Target, an RNA polymerase sigma-70 region 2 domain-containing protein from Sphingobacteriia: MKEFEKYTDGEVIQKVVKGETKLFEIIIRRYNPFLYKIGRSYNYKHEDTQDLMQDTFIDVFIGLPKFENRSTLKTWIIKIMLNNCYKMQQKWSAKV

Starting nanobody, numbered sequentially along the chain rather than by an antibody scheme: QVQLQESGGGLVQAGGSLRLSCAASGSNFTLDVMGWYRQAPGKLRELVAAILFTGLRKYADSVKGRFTISRDNAKNTVYLQMNSLKAEDTAVYYCNAERMARGRLYEYWGQGTQVTVSS

Predicted complex (target, then binder):
Amino acid sequence: MKEFEKYTDGEVIQKVVKGETKLFEIIIRRYNPFLYKIGRSYNYKHEDTQDLMQDTFIDVFIGLPKFENRSTLKTWIIKIMLNNCYKMQQKWSAKV
Amino acid sequence: QVQLQESGGGLVQAGGSLRLSCAASGSNFTLDVMGWYRQAPGKLRELVAAILFTGLRKYADSVKGRFTISRDNAKNTVYLQMNSLKAEDTAVYYCNAERMARGRLYEYWGQGTQVTVSS
């Protein structure tokens, strides 16, 4: 596991898209702390934050073949997480 | 040539349980995402649950807490445990799987299995 610390996000993406999909765990580990902070900043409780993070990583994984490098991977993942947090917040408002 | 075969559909009373299975054949590689979609008459097909090869899970809000997705990576088989079934769960349930390779997303669908929840 020490060797995965050497890979850039770009290198991980290329390997995952080429079929080394287990390396996606590197992306999950790198970005878990950032996504957790985002969910907590919306005042979602621990369990809801974890659900949003899981949703986000699945959305990222499915979208990787179409990632066009118009932003960093970090920026892209964070935008997906923010969108998922916003959508959940809108669902809560609509229930009222 | 990956082929998905669903089993476990049928008629069940409201409040009951049902377990769907979907086995992939024709591949010697792990399918990266497996999951279930459903379609009721006159409605669009919707995601029910998906599970990544890592075990990360995603559920539709309408089934969260009642349905549980799991998978066996060695057999490329995905399961959907459906508890506390409601009339609104009546639909054709389709198995779906995805594989990423060489910059392309390959998607596979089962033929569907009917789930009918009676009151």
């Amino acid at each position: 596991m020490k060797e995965f610390e050497k890979y850039t996000d770009g290198e991980v993406i290329q390997k995952v898209v080429k079929g080394e999909t287990k390396l996606f765990e590197i992306i999950i580990r790198r970005y878990n702390p950032f996504l957790y902070k985002i969910g907590r900043s919306y005042n979602y409780k621990h369990e809801d934050t974890q659900d949003l993070m899981q949703d986000t990583f699945i959305d990222v994984f499915i979208g990787l073949p179409k990632f066009e490098n118009r932003s960093t991977l970090k920026t892209w993942i964070i935008k997906i997480m923010l969108n998922n947090c916003y959508k959940m917040q809108q669902k809560w408002s609509a229930k009222v | 040539q990956v082929q998905l075969q669903e089993s476990g559909g049928g008629l069940v009373q409201a409040g009951g349980s049902l377990r769907l299975s979907c086995a992939a054949s024709g591949s010697n590689f792990t399918l990266d995402v497996m999951g279930w979609y459903r379609q009721a008459p006159g409605k669009l097909r919707e995601l029910v649950a998906a599970i990544l090869f890592t075990g990360l899970r995603k559920y539709a809000d309408s089934v969260k807490g009642r349905f549980t997705i799991s998978r066996d990576n060695a057999k490329n088989t995905v399961y959907l445990q459906m508890n506390s079934l409601k009339a609104e769960d009546t639909a054709v349930y389709y198995c779906n799987a995805e594989r990423m390779a060489r910059g392309r997303l390959y998607e596979y669908w089962g033929q569907g299995t009917q789930v009918t929840v009676s009151s």

The site was almost entirely helical. Its hydrophobic part included target Val17, Phe24, Phe57, Ile58, Phe61 and Ile62, accompanied by polar Thr21 and Gln54 and acidic Asp55 and Asp59. All three of the nanobody's CDR loops reached it, and framework residues added salt bridges. Every structure and binding change described here came from computation, not from experiment. All mutations were in the binder, each made on the current lead, the best design up to that point.

## Mutant 1: Gly103Tyr

According to the prediction, Gly103Tyr made the binder far worse at holding the target. In CDR3, Gly103 had formed a main-chain hydrogen bond with the backbone of target Val17, but the mutant could not be placed reliably. Such a close approach may leave no room for a ring.

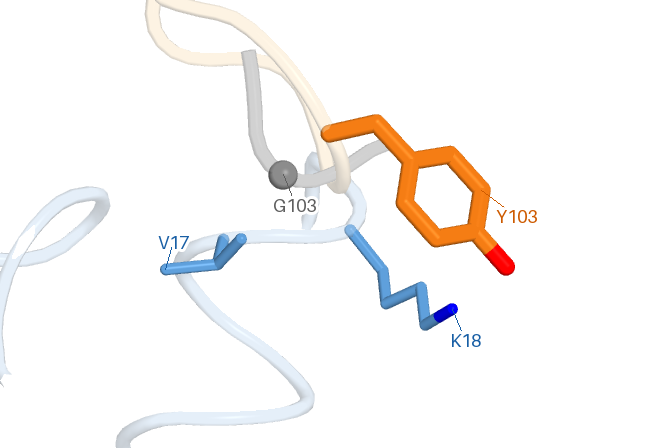
Gly103Tyr overlaid on the earlier pose near target Val17 and Lys18, with the old residue gray, the new one orange and the target's residues blue. Each close-up shows one of several predicted models, with close polar atoms joined by dashes; the discussion ignores those that don't recur across predictions.

## Mutant 2: Arg57Thr

Arg57Thr was a predicted improvement and became the current lead. This CDR2 position made a backbone hydrogen bond to target Gln54 both before and after, so no new contact accounted for the gain. A compact threonine may have supported that backbone better than a long, flexible arginine.

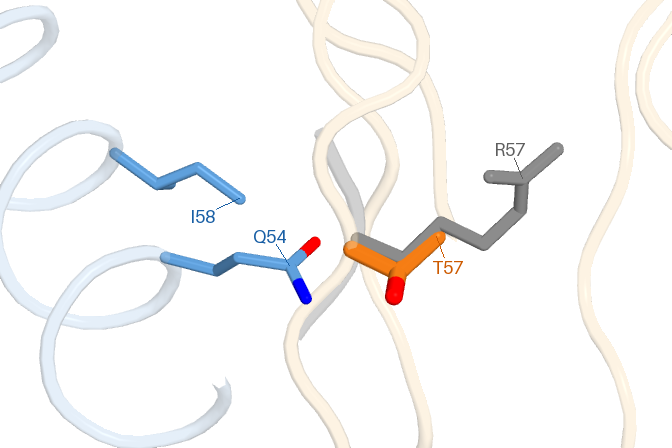
Arg57Thr beside target Gln54 and Ile58.

## Mutant 3: Leu56Trp

With Leu56Trp, predicted binding went down sharply. Leu56, in CDR2, had nestled against target Gln54, Phe57 and Ile58, whereas tryptophan left the binding mode uncertain. The indole was probably too large for the space.

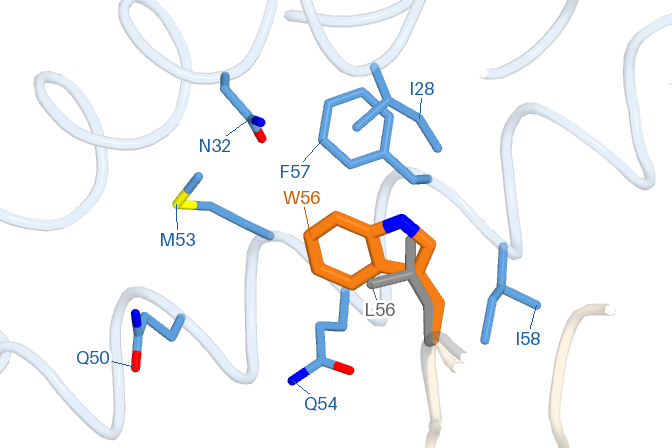
Leu56Trp overlaid on the earlier pose among target residues including Ile28, Gln54, Phe57 and Ile58.

## Mutant 4: Val33Ile

Recognition of the target was expected to deteriorate severely with Val33Ile. In CDR1, Val33 had rested against target Phe61, and the mutant gave no dependable complex. Isoleucine is just as hydrophobic and only one carbon larger, which suggested a very tight fit around that ring.

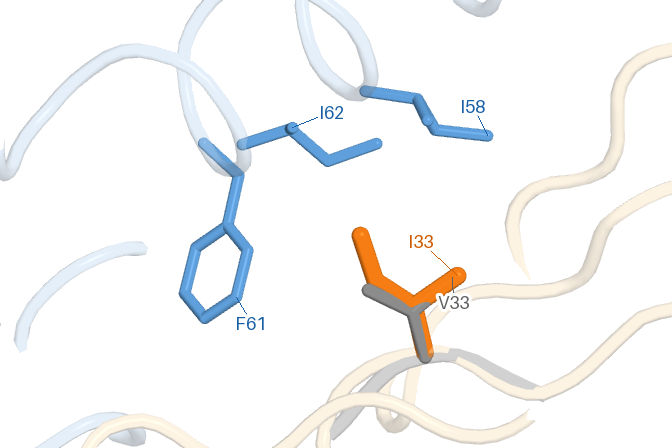
Val33Ile overlaid on the earlier pose near target Ile58, Phe61 and Ile62.

## Mutant 5: Leu56Asn

The Leu56Asn mutant was classed as strongly affinity-reducing in the prediction. Leucine's contacts with target Phe57 and Ile58 gave way to an unresolved binding mode. Asparagine is close to leucine in size but polar, so alongside the tryptophan result it implied a need for both moderate bulk and hydrophobicity.

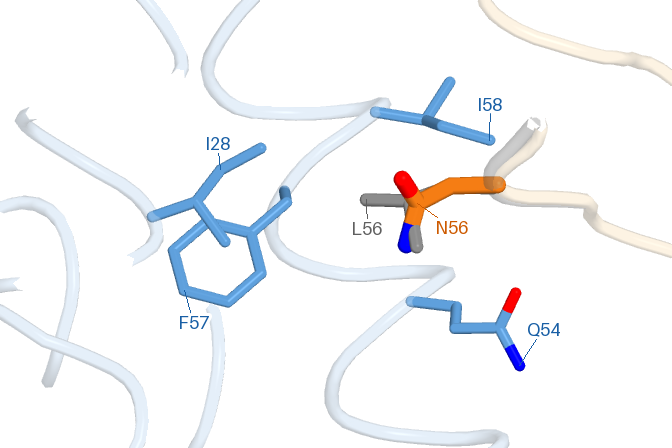
Leu56Asn overlaid on the earlier pose near target Ile28, Gln54, Phe57 and Ile58.

## Mutant 6: Thr57Ser

The model indicated that Thr57Ser left the interface about as strong as before. Serine kept the backbone hydrogen bond to target Gln54, so threonine's methyl group appeared dispensable. With nothing gained, the current lead retained Thr57.

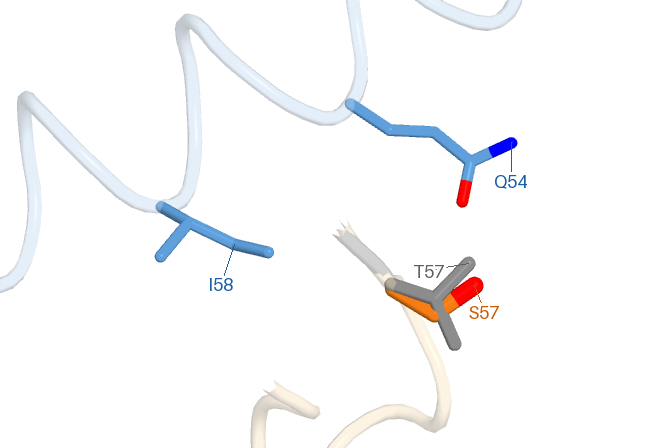
Thr57Ser beside target Gln54 and Ile58.

## Mutant 7: Lys58Ser

Lys58Ser was predicted to make the binder's hold much weaker. Lys58, in CDR2, had lain against target Asp55 and formed a salt bridge with target Asp59, while the serine mutant had no trustworthy placement. Serine presumably lacked both the reach and the positive charge to serve this acidic patch.

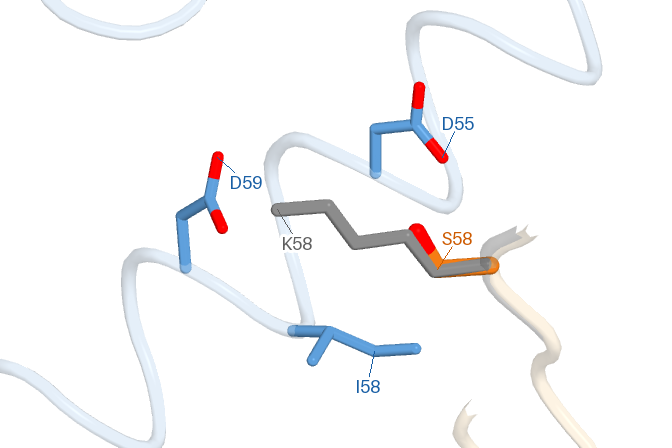
Lys58Ser overlaid on the earlier pose near target Asp55, Ile58 and Asp59.

## Mutant 8: Gly55Leu

Gly55Leu was a large computed regression from the current lead. In CDR2, Gly55 had only grazed target Gln54, and leucine found no lasting contact. Binder Thr57 also lost its backbone hydrogen bond to Gln54, suggesting that leucine acted indirectly by disturbing the loop.

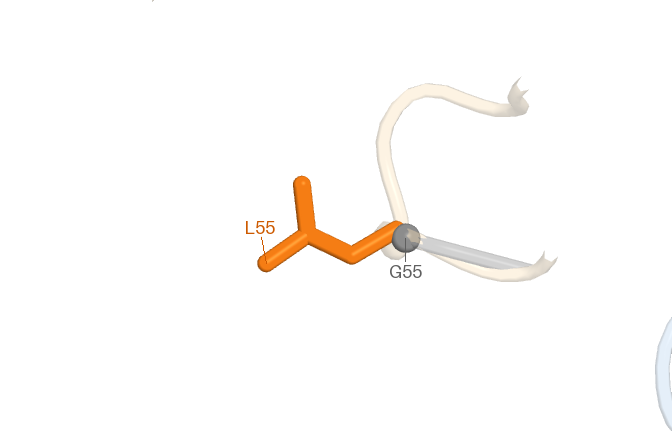
Gly55Leu with the old binder overlaid on the new pose and no target residue close enough to draw.

## Mutant 9: Thr57Asp

Predicted binding fell steeply with Thr57Asp. The backbone hydrogen bond to target Gln54 disappeared, and aspartate merely brushed Gln54 and Ile58. The binder shifted, separating its Leu56 from target Ile58 and ending the close packing of its Asp61 against target Lys91. A negative charge may have been unwelcome near target Asp55 and Asp59.

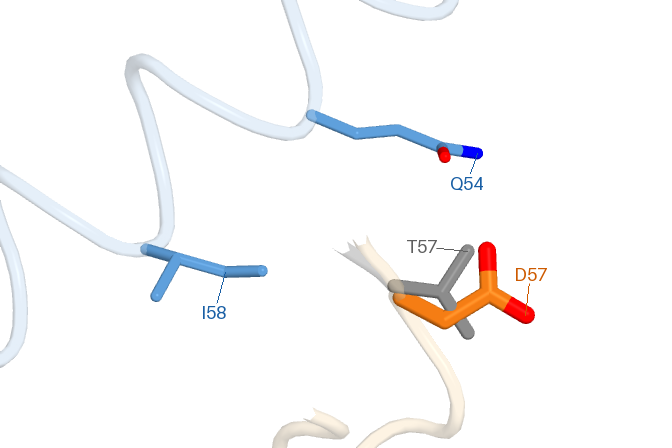
Thr57Asp beside target Gln54 and Ile58.

## Mutant 10: Gly55His

With Gly55His, recognition was expected to continue essentially unaltered, and the current lead kept glycine. Histidine made no persistent contact in place of glycine's faint one with target Gln54. Since this sizeable side chain was tolerated, bulk alone could not explain the leucine result; polarity or shape may have mattered.

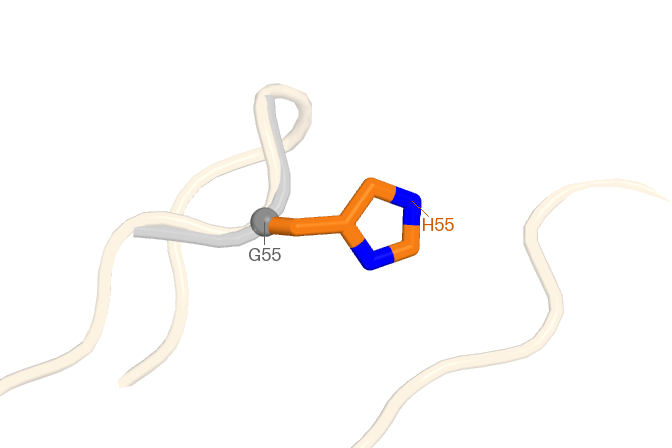
Gly55His, with no target residue close enough to draw.

## Mutant 11: Asp32Ile

The prediction put Asp32Ile firmly in the affinity-reducing class. In CDR1, Asp32 had hydrogen-bonded to target Thr21 while touching both it and target Phe61. The mutant's position on the target was uncertain. Isoleucine's side chain cannot accept a hydrogen bond, and its hydrophobicity apparently offered no compensation.

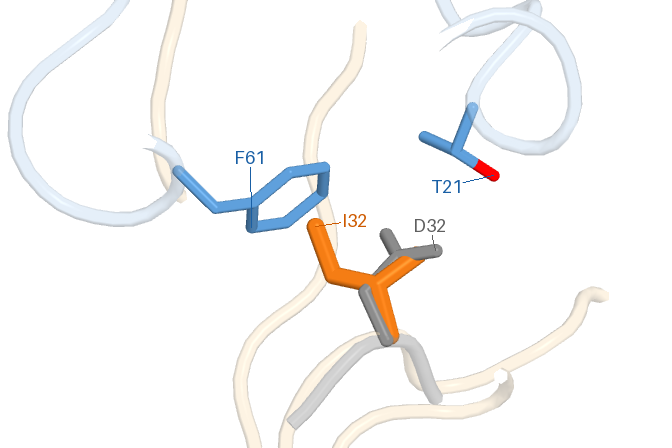
Asp32Ile near target Thr21 and Phe61.

## Mutant 12: Gly103Trp

In the model, Gly103Trp greatly weakened the interface. As with tyrosine, no credible complex emerged to preserve glycine's backbone pairing with target Val17. Both aromatics may have crowded the target or distorted CDR3, though smaller replacements went untested.

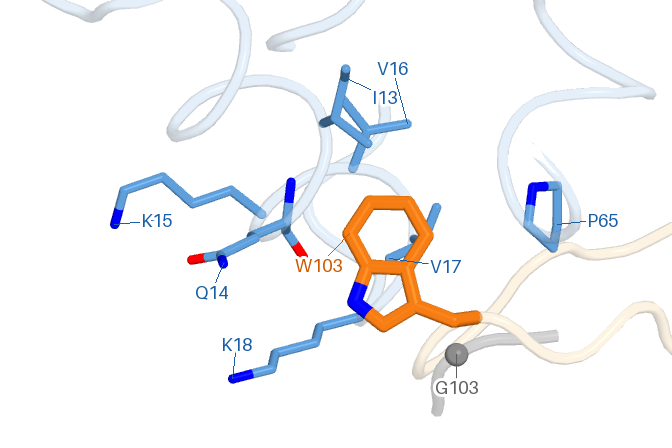
Gly103Trp overlaid on the earlier pose among target residues including Val16, Val17, Lys18 and Pro65.

## Mutant 13: Thr57Gln

By prediction, Thr57Gln left the binder far less able to hold the target. Threonine had supported the backbone hydrogen bond to target Gln54, but glutamine yielded no well-defined binding mode. Neutral polarity was evidently not enough. Nor was length the whole explanation, because the longer arginine had kept that bond.

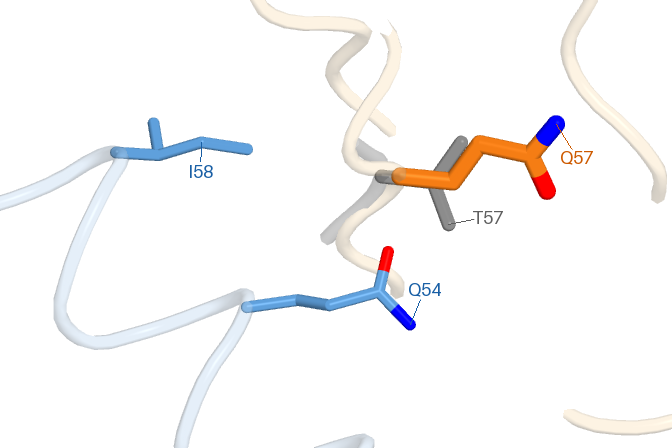
Thr57Gln overlaid on the earlier pose near target Gln54 and Ile58.

## Mutant 14: Thr57Leu

Thr57Leu was a predicted step back from the current lead, though a smaller one than aspartate or glutamine. The backbone hydrogen bond to target Gln54 survived, so the contacts did not explain the decline. Taken together, the mutants here suggested a preference for a small hydroxyl-bearing side chain.

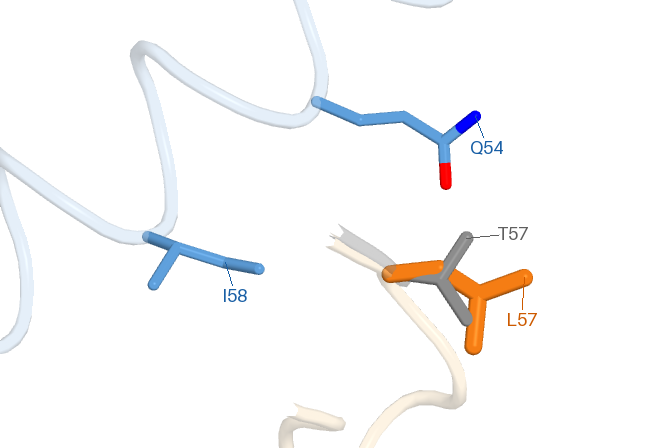
Thr57Leu beside target Gln54 and Ile58.

## Mutant 15: Phe29Lys

Computed binding went up with Phe29Lys, which joined Arg57Thr in the current lead. Neither residue at this CDR1 position engaged the target consistently, leaving the gain unexplained by contacts. An indirect effect on the loop's conformation or on overall charge was possible.

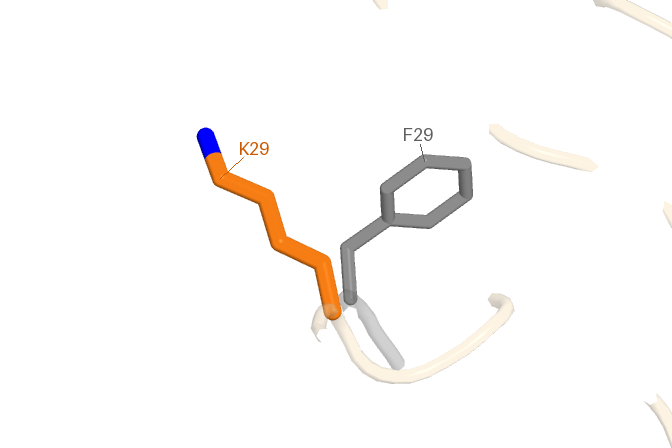
Phe29Lys, with no target residue close enough to draw.

## Mutant 16: Arg102Asn

Recognition was predicted to stay about the same with Arg102Asn, which was not carried forward. This CDR3 position kept its main-chain hydrogen bond to the backbone of target Val17 and added one to that of target Lys18. The backbone appeared to do the work, and the extra bond brought no evident benefit.

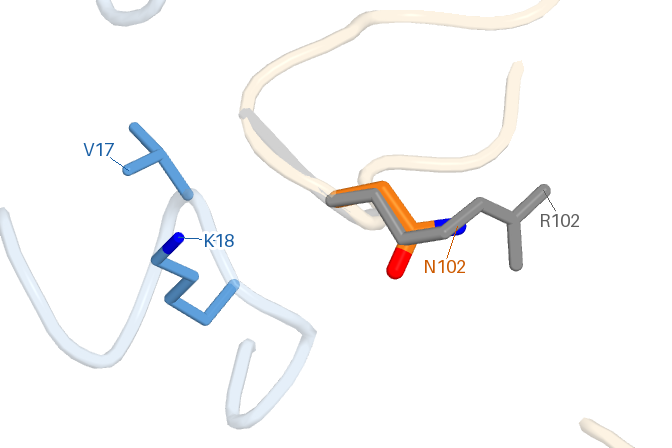
Arg102Asn beside target Val17 and Lys18.

## Mutant 17: Leu105Trp

The Leu105Trp mutant was computed to be strongly affinity-reducing. In CDR3, Leu105 had touched target Ile62. Tryptophan kept that contact, reached target Phe61 and Pro65, and hydrogen-bonded to the Ile62 backbone. Binder Leu52 and Lys58 also gained contact with target Ile58, and binder Met100 with target Val16.

However, binder Leu52 left target Phe24, binder Leu56 left target Phe57, and binder Arg102 lost its backbone bond to target Val17. The large ring seemed to win its contacts at the expense of more valuable ones.

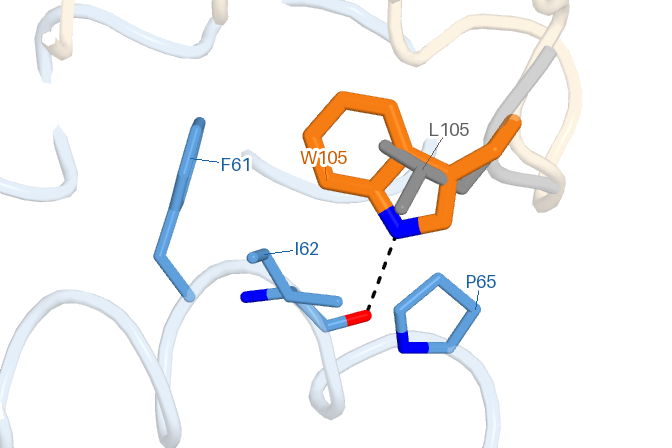
Leu105Trp beside target Phe61, Ile62 and Pro65.

## The resulting design

The best design overall carried Phe29Lys and Arg57Thr. It was predicted to bind far better than the starting nanobody, with a confidently modelled interface.

Its sequence: QVQLQESGGGLVQAGGSLRLSCAASGSNKTLDVMGWYRQAPGKLRELVAAILFTGLTKYADSVKGRFTISRDNAKNTVYLQMNSLKAEDTAVYYCNAERMARGRLYEYWGQGTQVTVSS

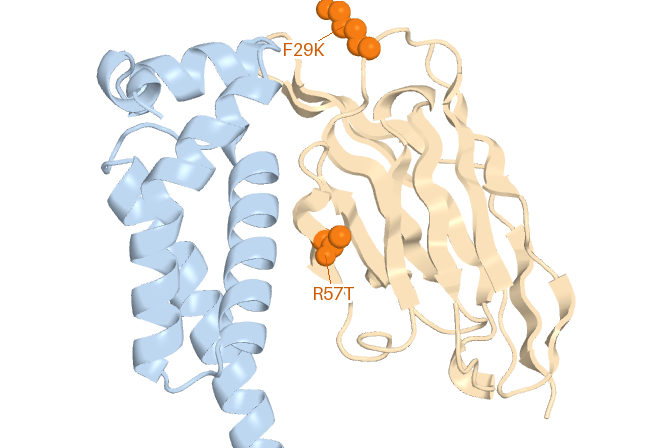
The whole final complex, with the target pale blue, the binder pale orange and the side chains that differ from the start as orange spheres.

## What this target wanted from a binder

The predictions favored a close hydrophobic fit around target Phe61, supplied by binder Val33, Leu52, Phe53 and Met100, of which only Val33 was varied. Medium-sized aliphatic side chains suited binder position 56, against target Phe57 and Ile58, and position 105, against target Ile62. Enlarging the side chain at 33, 56 or 105 was heavily penalized, as was asparagine at 56.

Among the polar contacts, the predictions favored binder Asp32 as a hydrogen-bond partner for target Thr21, and a long, positive Lys58 opposite target Asp55 and Asp59. The salt bridge from binder Asp61 to target Lys91 persisted but was not tested directly. Backbone bonds from CDR3 to target Val17 were best served by keeping glycine rather than an aromatic at binder position 103, while 102 accepted arginine or asparagine.

At binder position 57, whose backbone bonded to target Gln54, the predictions preferred threonine or serine to arginine and leucine, and strongly disfavored aspartate and glutamine. Positions with little or no target contact mattered too: the model favored lysine over phenylalanine at 29, and glycine or histidine over leucine at 55.